Substitutions in an antibody Fv against ribosomal protein bS6

The target was small ribosomal subunit protein bS6 from Legionella pneumophila.

Target sequence: MRHYEIMFLVHPDQSEQVPGMVERYEGIITKHNGKIHRKEDLGRRQLAYSINKVHKAHYILMNVECNLDALNEIKNAFKFNDAILRHLITVQKQAITTESVLMKKEKETKVA

Starting Fv, numbered sequentially along each chain: VH: QVQLVQSGAEVKKPGASVKVSCKASGYTSSAYTDEWVRQAPRQGLEWMGEISTFDPGPRLNQKFKDRVTMTRDTSTSTVYMELSSLRSEDTAVYYCARLIITEGQYYWGQGTLVTVSS VL: DIVMTQTPLSLSVTPGQPASISCRSSQSLVDDDGDNFLYWYLHKPGQPPQLLIYEATNRYSGVPDRFSGSGSGTDFTLKISRVEAEDVGVYYCMQKWEDPHTFGGGTKVEIK

Nothing here was measured experimentally; all structures and binding effects were computational predictions.

1. Heavy S52V replaced a CDR-H2 serine that rested against target Y49. Relative to the starting Fv, the first incumbent, it made the predicted interaction weaker and was dropped. Valine still touched Y49, but heavy S30 lost its hydrogen bond to target T90. The branched side chain may have fitted poorly and nudged the neighbouring loop.

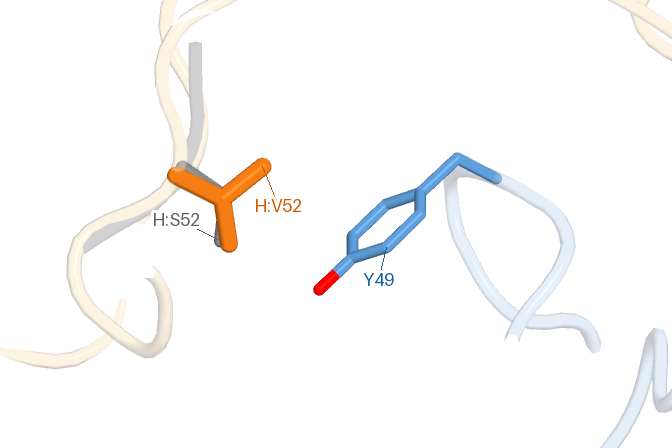
Heavy S52V beside target Y49, with the old side chain gray, the new one orange and the target blue. These views use one predicted model apiece and draw its polar contacts as dashes; the discussion ignores those that don't recur across predictions.

2. Light D35W replaced a CDR-L1 aspartate that formed a salt bridge with target K56. In this binder, it did not appreciably alter predicted binding and was not kept. Tryptophan lay against target R44, R45 and K56. At target Q46, light Y39 gained contact, while light N36 lost its backbone hydrogen bond and light E55 its contact. The added surface perhaps offset the lost charge pair.

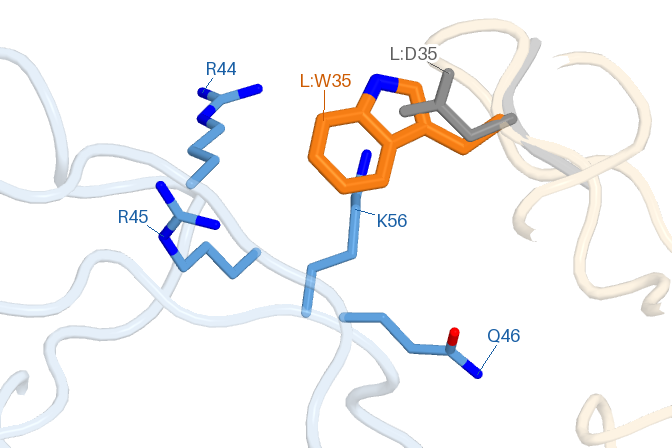
Light D35W with target R44, R45, Q46 and K56.

3. Heavy R59M changed a CDR-H2 arginine that leaned on target Y49. It rendered the modelled binder more potent at binding the target, and this mutant became the incumbent. Methionine touched the same tyrosine, so the contacts alone did not explain the gain. A flexible, nonpolar side chain may have covered the ring without the cost of partly burying a charge.

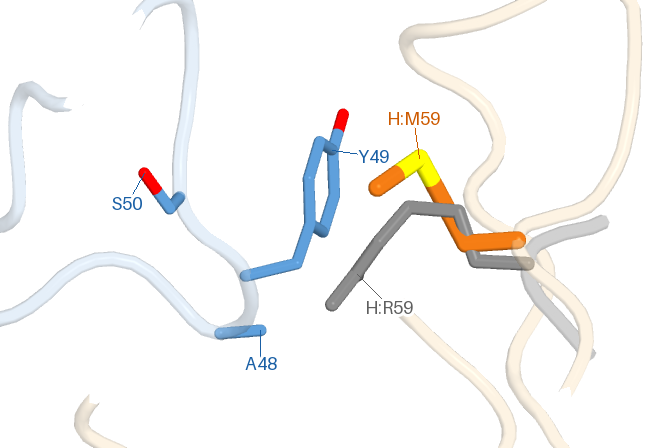
Heavy R59M with target A48, Y49 and S50.

4. Heavy S52N + heavy E103D changed the serine beside target Y49 and a CDR-H3 glutamate touching target V101. There was reason to expect that the pair made binding neither stronger nor weaker, and the incumbent stayed. Both new residues kept the old partners, as seemed reasonable for conservative swaps: heavy 52 remained compact and polar, and heavy 103 remained acidic.

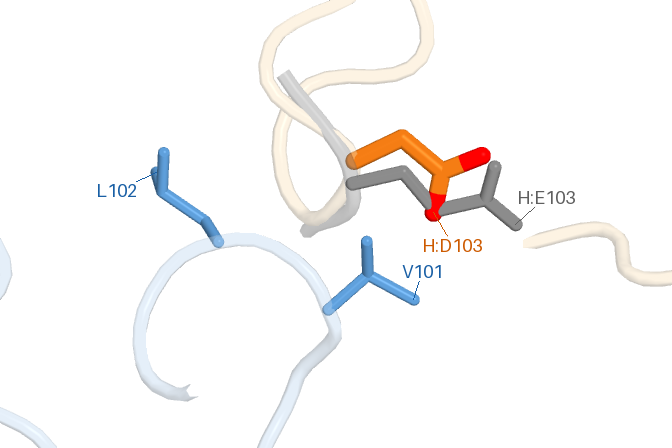
Heavy E103D with target V101 and L102.

5. Heavy S52L + heavy D55E + light H101L came next. The serine had touched target Y49, the aspartate had hydrogen-bonded to Y49 and paired with target R86, and the CDR-L3 histidine had grazed target A48. Relative to the incumbent, the set made the computed interaction much weaker and was discarded. Heavy L52 still met Y49, but heavy E55 lost that residue and scarcely reached R86. Light L101 had no stable partner, and heavy T33 lost target A48. The bulkier heavy L52 may have crowded the acid out of position, though no substitution was isolated.

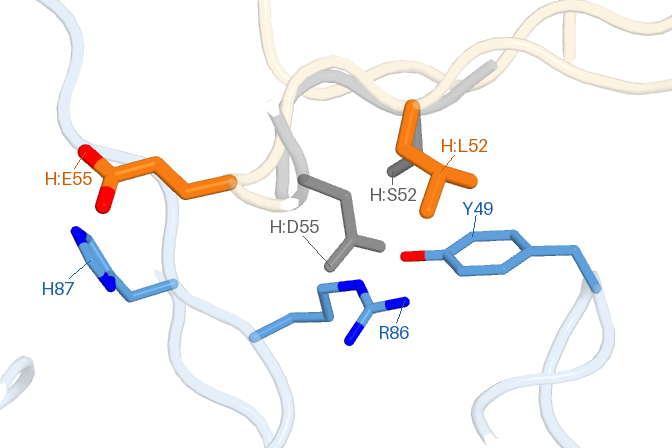
Heavy D55E + heavy S52L with target Y49, R86 and H87, the old binder superposed on the new pose.

6. Heavy M59R + heavy Q105F restored arginine beside target Y49 and replaced a CDR-H3 glutamine that brushed target K105. In this binder, the pair sharply reduced predicted binding and was rejected. Arginine still touched Y49, while phenylalanine found no lasting contact. Light D31 gained packing with target K56, but packing was lost between heavy A31 and target M7, heavy D55 and target R86, and heavy I101 and target Y59. Undoing mutant 3 probably explained part of the drop, and its size suggested that phenylalanine added to it.

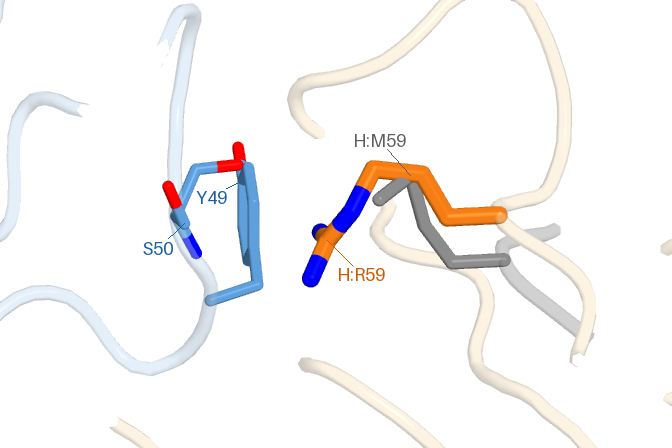
Heavy M59R with target Y49 and S50.

7. Heavy G104L put a side chain on a CDR-H3 glycine that only skimmed target L102. It rendered the binder less potent in predicted binding and was not kept. Leucine reached target L102 and K105, but heavy A31 lost target M7 and heavy I101 lost target Y59. The loop may have needed glycine's small size or backbone freedom, so that local packing came at the expense of contacts on the target's strands.

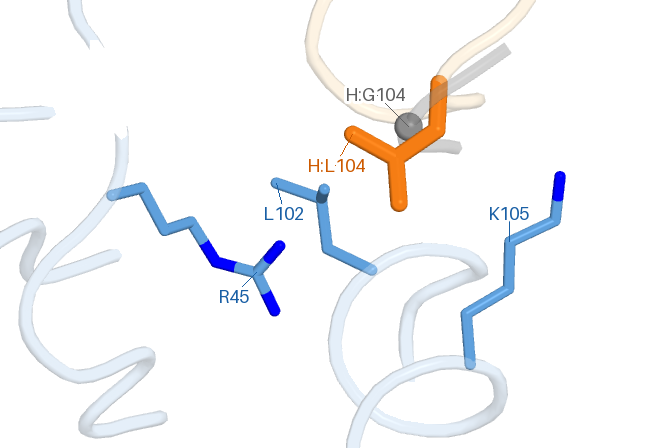
Heavy G104L with target R45, L102 and K105.

8. Heavy F54W + light N36T + light F37L altered both chains. Heavy F54 had nestled among target M7, L9, R86, H87 and L88; light N36 had made a backbone hydrogen bond to target Q46; and light F37 had touched target Q46 and H55. There was reason to expect about the same binding, and the incumbent stayed. Tryptophan kept only L9 and R86, threonine had no regular partner, and leucine kept only H55. Heavy E50 gained contact with target A48 and a hydrogen bond to the target Y49 backbone, while heavy S52 lost Y49, light D33 its salt bridge to target K56, and light E55 its contact with Q46. The gains may have balanced the losses, but the contacts did not clearly explain the tie.

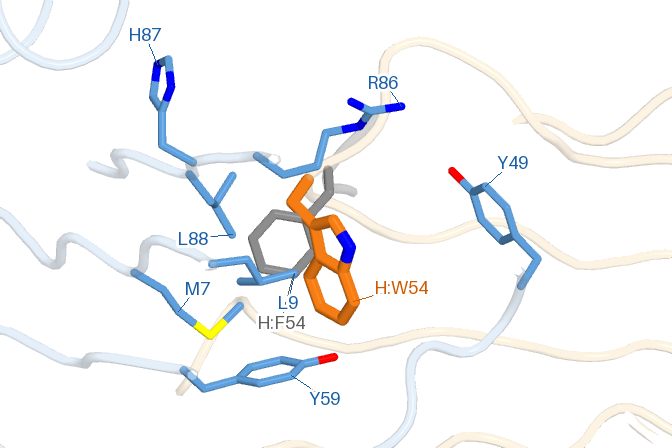
Heavy F54W with target M7, L9, Y49, Y59, R86, H87 and L88.

9. Heavy S52N + heavy D55E + heavy E103D changed residues touching target Y49, target Y49 and R86, and target V101, respectively. Relative to the incumbent, the set made the predicted interaction neither stronger nor weaker and was not adopted. Asparagine and aspartate kept the old partners. Glutamate retained the packing and the R86 salt bridge, though not the Y49 hydrogen bond. Comparison with mutant 4 suggested that the longer acid was tolerated, which cast suspicion on the leucines in mutant 5.

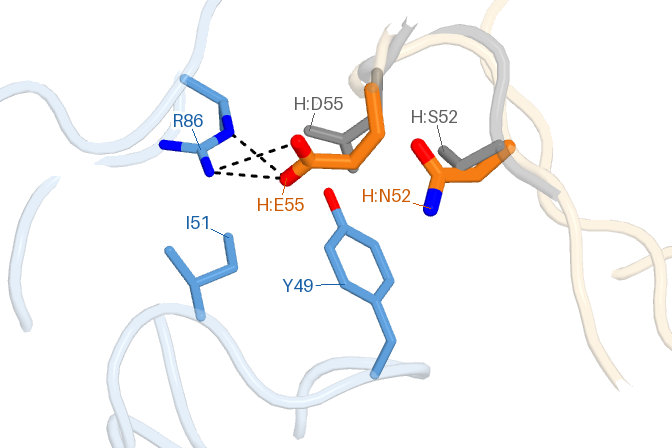
Heavy D55E + heavy S52N with target Y49, I51 and R86.

10. Heavy E103D + heavy Q105M + light N36S replaced residues that had, in turn, touched target V101, grazed target K105 and made a backbone hydrogen bond to target Q46. In this binder, they left computed binding essentially unaltered and were not carried forward. Aspartate kept V101, methionine settled against K105, and serine made no consistent contact. Either small effects cancelled or none of these changes mattered much.

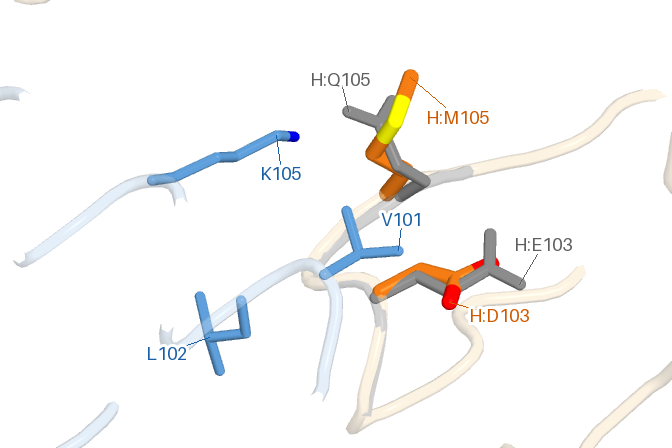
Heavy E103D + heavy Q105M with target V101, L102 and K105.

11. Light N36S alone changed the asparagine with the backbone hydrogen bond to target Q46. It rendered the modelled binder neither more nor less potent, and the incumbent stayed. Serine again had no stable partner, suggesting that this bond contributed little.

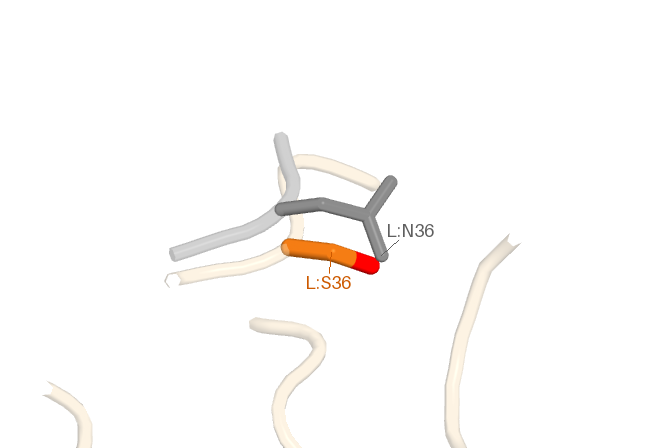
Light N36S, with no target residue near enough to be drawn.

12. Heavy T53V + heavy E103Q replaced a CDR-H2 threonine at the edge of target L88 and the glutamate against target V101. There was reason to expect that the pair made binding stronger, and it became the incumbent. Valine made fuller contact with L88, while glutamine kept V101 and added a backbone hydrogen bond to target K105. Trading a hydroxyl for a methyl plausibly suited the leucine, and a neutral amide may have sat more easily beside the nonpolar V101. Neither substitution could be credited alone.

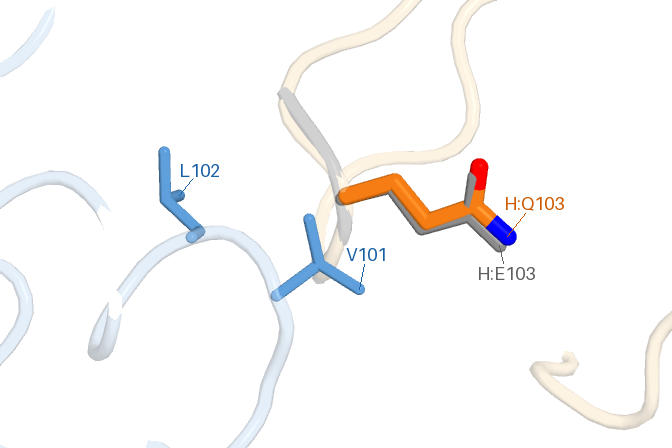
Heavy E103Q with target V101 and L102.

13. Heavy A31M + heavy I101P + light D33Y changed an alanine touching target M7, an isoleucine against target M7 and Y59, and an aspartate salt-bridged to target R44 and K56. Relative to the incumbent, the set made the predicted interaction far weaker and was discarded. The complex could not be placed reliably, so new contacts were unknown. Crowding near M7, a proline distorting CDR-H3 and the missing charge were all possible causes.

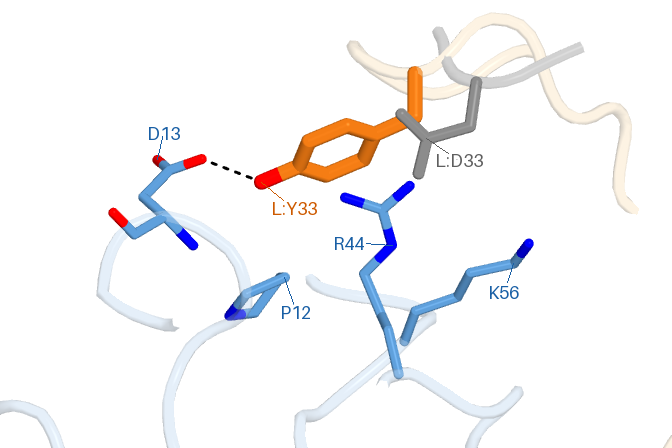
Light D33Y with target P12, D13, R44 and K56.

14. Heavy D55E + heavy Q103Y + light F37Q replaced the acid bridging target Y49 and R86, the glutamine at target V101 and K105, and the phenylalanine against target Q46 and H55. In this binder, the set boosted predicted binding and became the incumbent. Glutamate and tyrosine preserved their predecessors' interactions, while light Q37 kept H55 and hydrogen-bonded to Q46. Target Y49 gained contact with heavy T33 and a hydrogen bond from heavy S52. Heavy T102 shifted from target L61 to S100, and light D33 lost its bridge to target K56. Better polar pairing around Q46 and Y49 was a likely reason, though each substitution's share was unresolved.

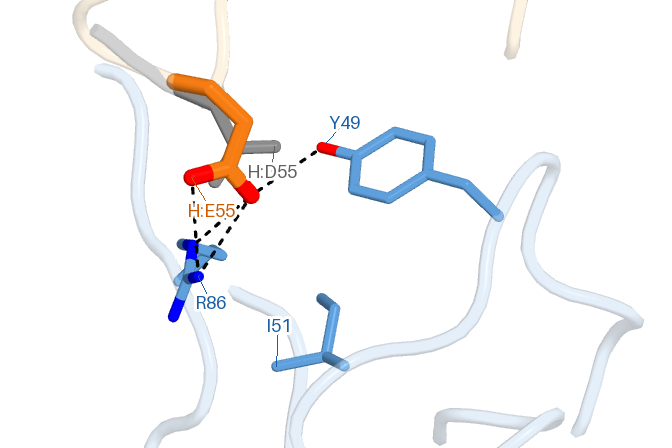
Heavy D55E with target Y49, I51 and R86.

15. Heavy F54Y + heavy T102M + light D33E followed. The phenylalanine had occupied the patch of target M7, L9 and R86 to L88; the threonine had touched target S100 and bonded backbone to backbone with target L102; and the aspartate had paired with target R44, near the like-charged target D13. The set rendered the modelled binder much less potent and was rejected. Tyrosine lost M7 and L9, methionine traded S100 and the backbone bond for target L61, and glutamate kept R44 while touching target K56. Heavy S30 and A31 also lost target T90 and M7, respectively. A hydroxyl in a nonpolar patch, or disrupted backbone pairing, could have unseated the heavy chain.

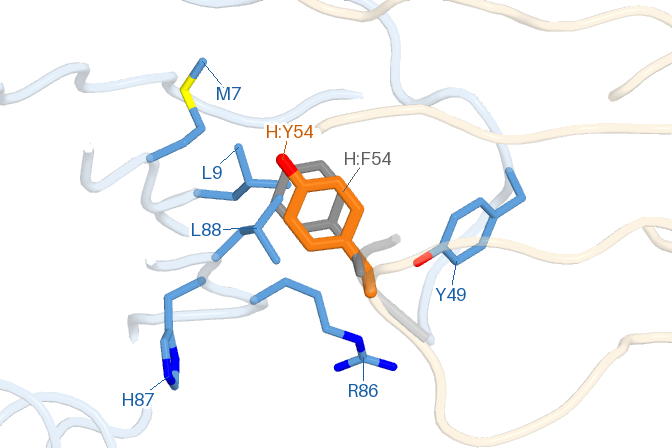
Heavy F54Y with target M7, L9, Y49, R86, H87 and L88.

16. Heavy E55I removed the carboxylate that hydrogen-bonded to target Y49 and salt-bridged to target R86. There was reason to expect much weaker binding, so glutamate stayed. Isoleucine touched Y49 but made neither polar interaction. Heavy T33 lost its contact with Y49, and heavy S52 its hydrogen bond to it. Heavy F54 gained a backbone hydrogen bond to R86 but lost target H87. This single substitution suggested that the acid organised the surrounding contacts too.

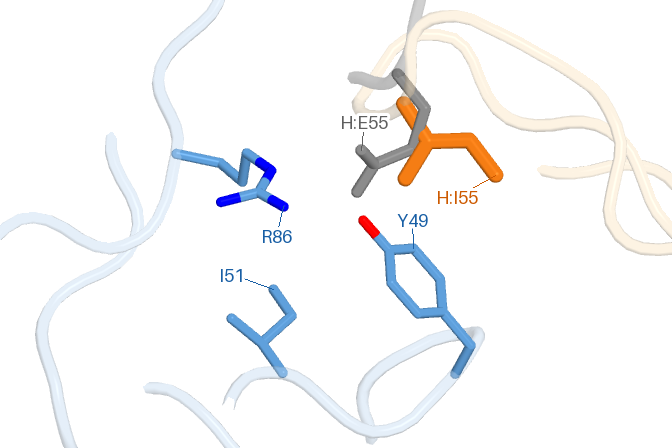
Heavy E55I with target Y49, I51 and R86.

17. Heavy S52G removed the side chain that now both touched and hydrogen-bonded to target Y49. Relative to the incumbent, it made the computed interaction weaker and was dropped. Glycine made no lasting contact, and heavy T102 lost target S100. The missing hydroxyl and a looser loop were plausible causes.

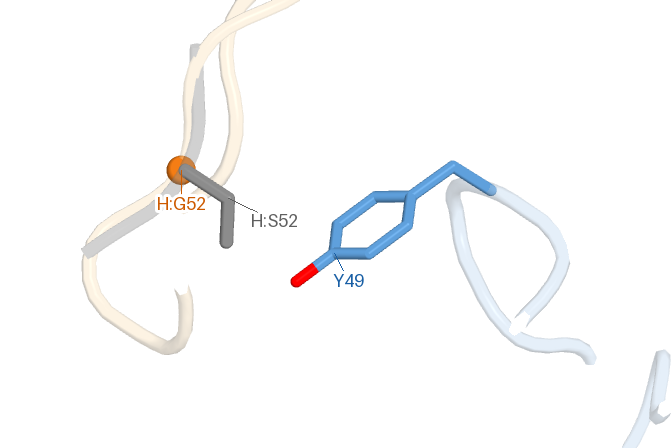
Heavy S52G with target Y49.

The best design was mutant 14, which was predicted to bind far better than the starting Fv and had a confidently modelled interface. It carried heavy T53V + heavy D55E + heavy R59M + heavy E103Y + light F37Q.

Final sequence: VH: QVQLVQSGAEVKKPGASVKVSCKASGYTSSAYTDEWVRQAPRQGLEWMGEISVFEPGPMLNQKFKDRVTMTRDTSTSTVYMELSSLRSEDTAVYYCARLIITYGQYYWGQGTLVTVSS VL: DIVMTQTPLSLSVTPGQPASISCRSSQSLVDDDGDNQLYWYLHKPGQPPQLLIYEATNRYSGVPDRFSGSGSGTDFTLKISRVEAEDVGVYYCMQKWEDPHTFGGGTKVEIK

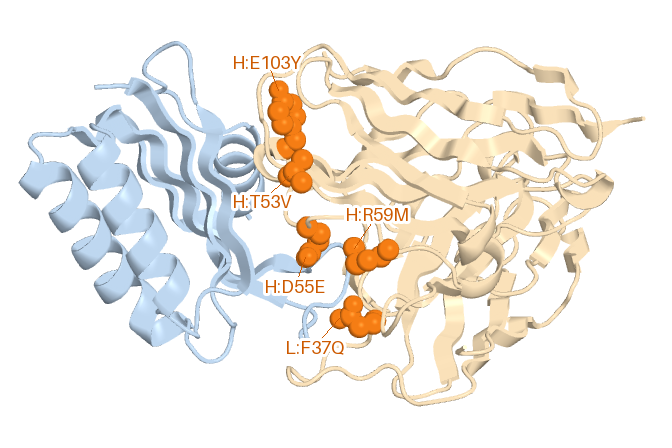
The final complex, with the target pale blue, the binder pale orange and the side chains that differ from the start as orange spheres.

The predictions favored a CDR-H2 fitted closely around target Y49 and R86, with an acid at heavy 55, a compact polar residue at heavy 52 and methionine rather than arginine at heavy 59. They also favored nonpolar cover for target M7, L9, Y59 and L88, supplied by heavy A31, V53, F54 and I101. In CDR-H3, the preferred design kept heavy G104 and the backbone pairing of heavy T102 with target L102. A neutral residue at heavy 103 and a glutamine at light 37 facing target Q46 accompanied predicted gains, though only in combinations. CDR-L1 acids complemented target R44 and K56, but light 35 and 36 tolerated the changes tried.

The predictions argued against a hydrophobic replacement for the heavy 55 acid, aliphatic bulk or glycine at heavy 52, and leucine at heavy 104. Less certainly, since they came in groups, they disfavored heavy A31M, F54Y, I101P, T102M and Q105F, and light D33Y and H101L. New contacts were a poor trade when the heavy chain also loosened its hold on target M7 and Y59.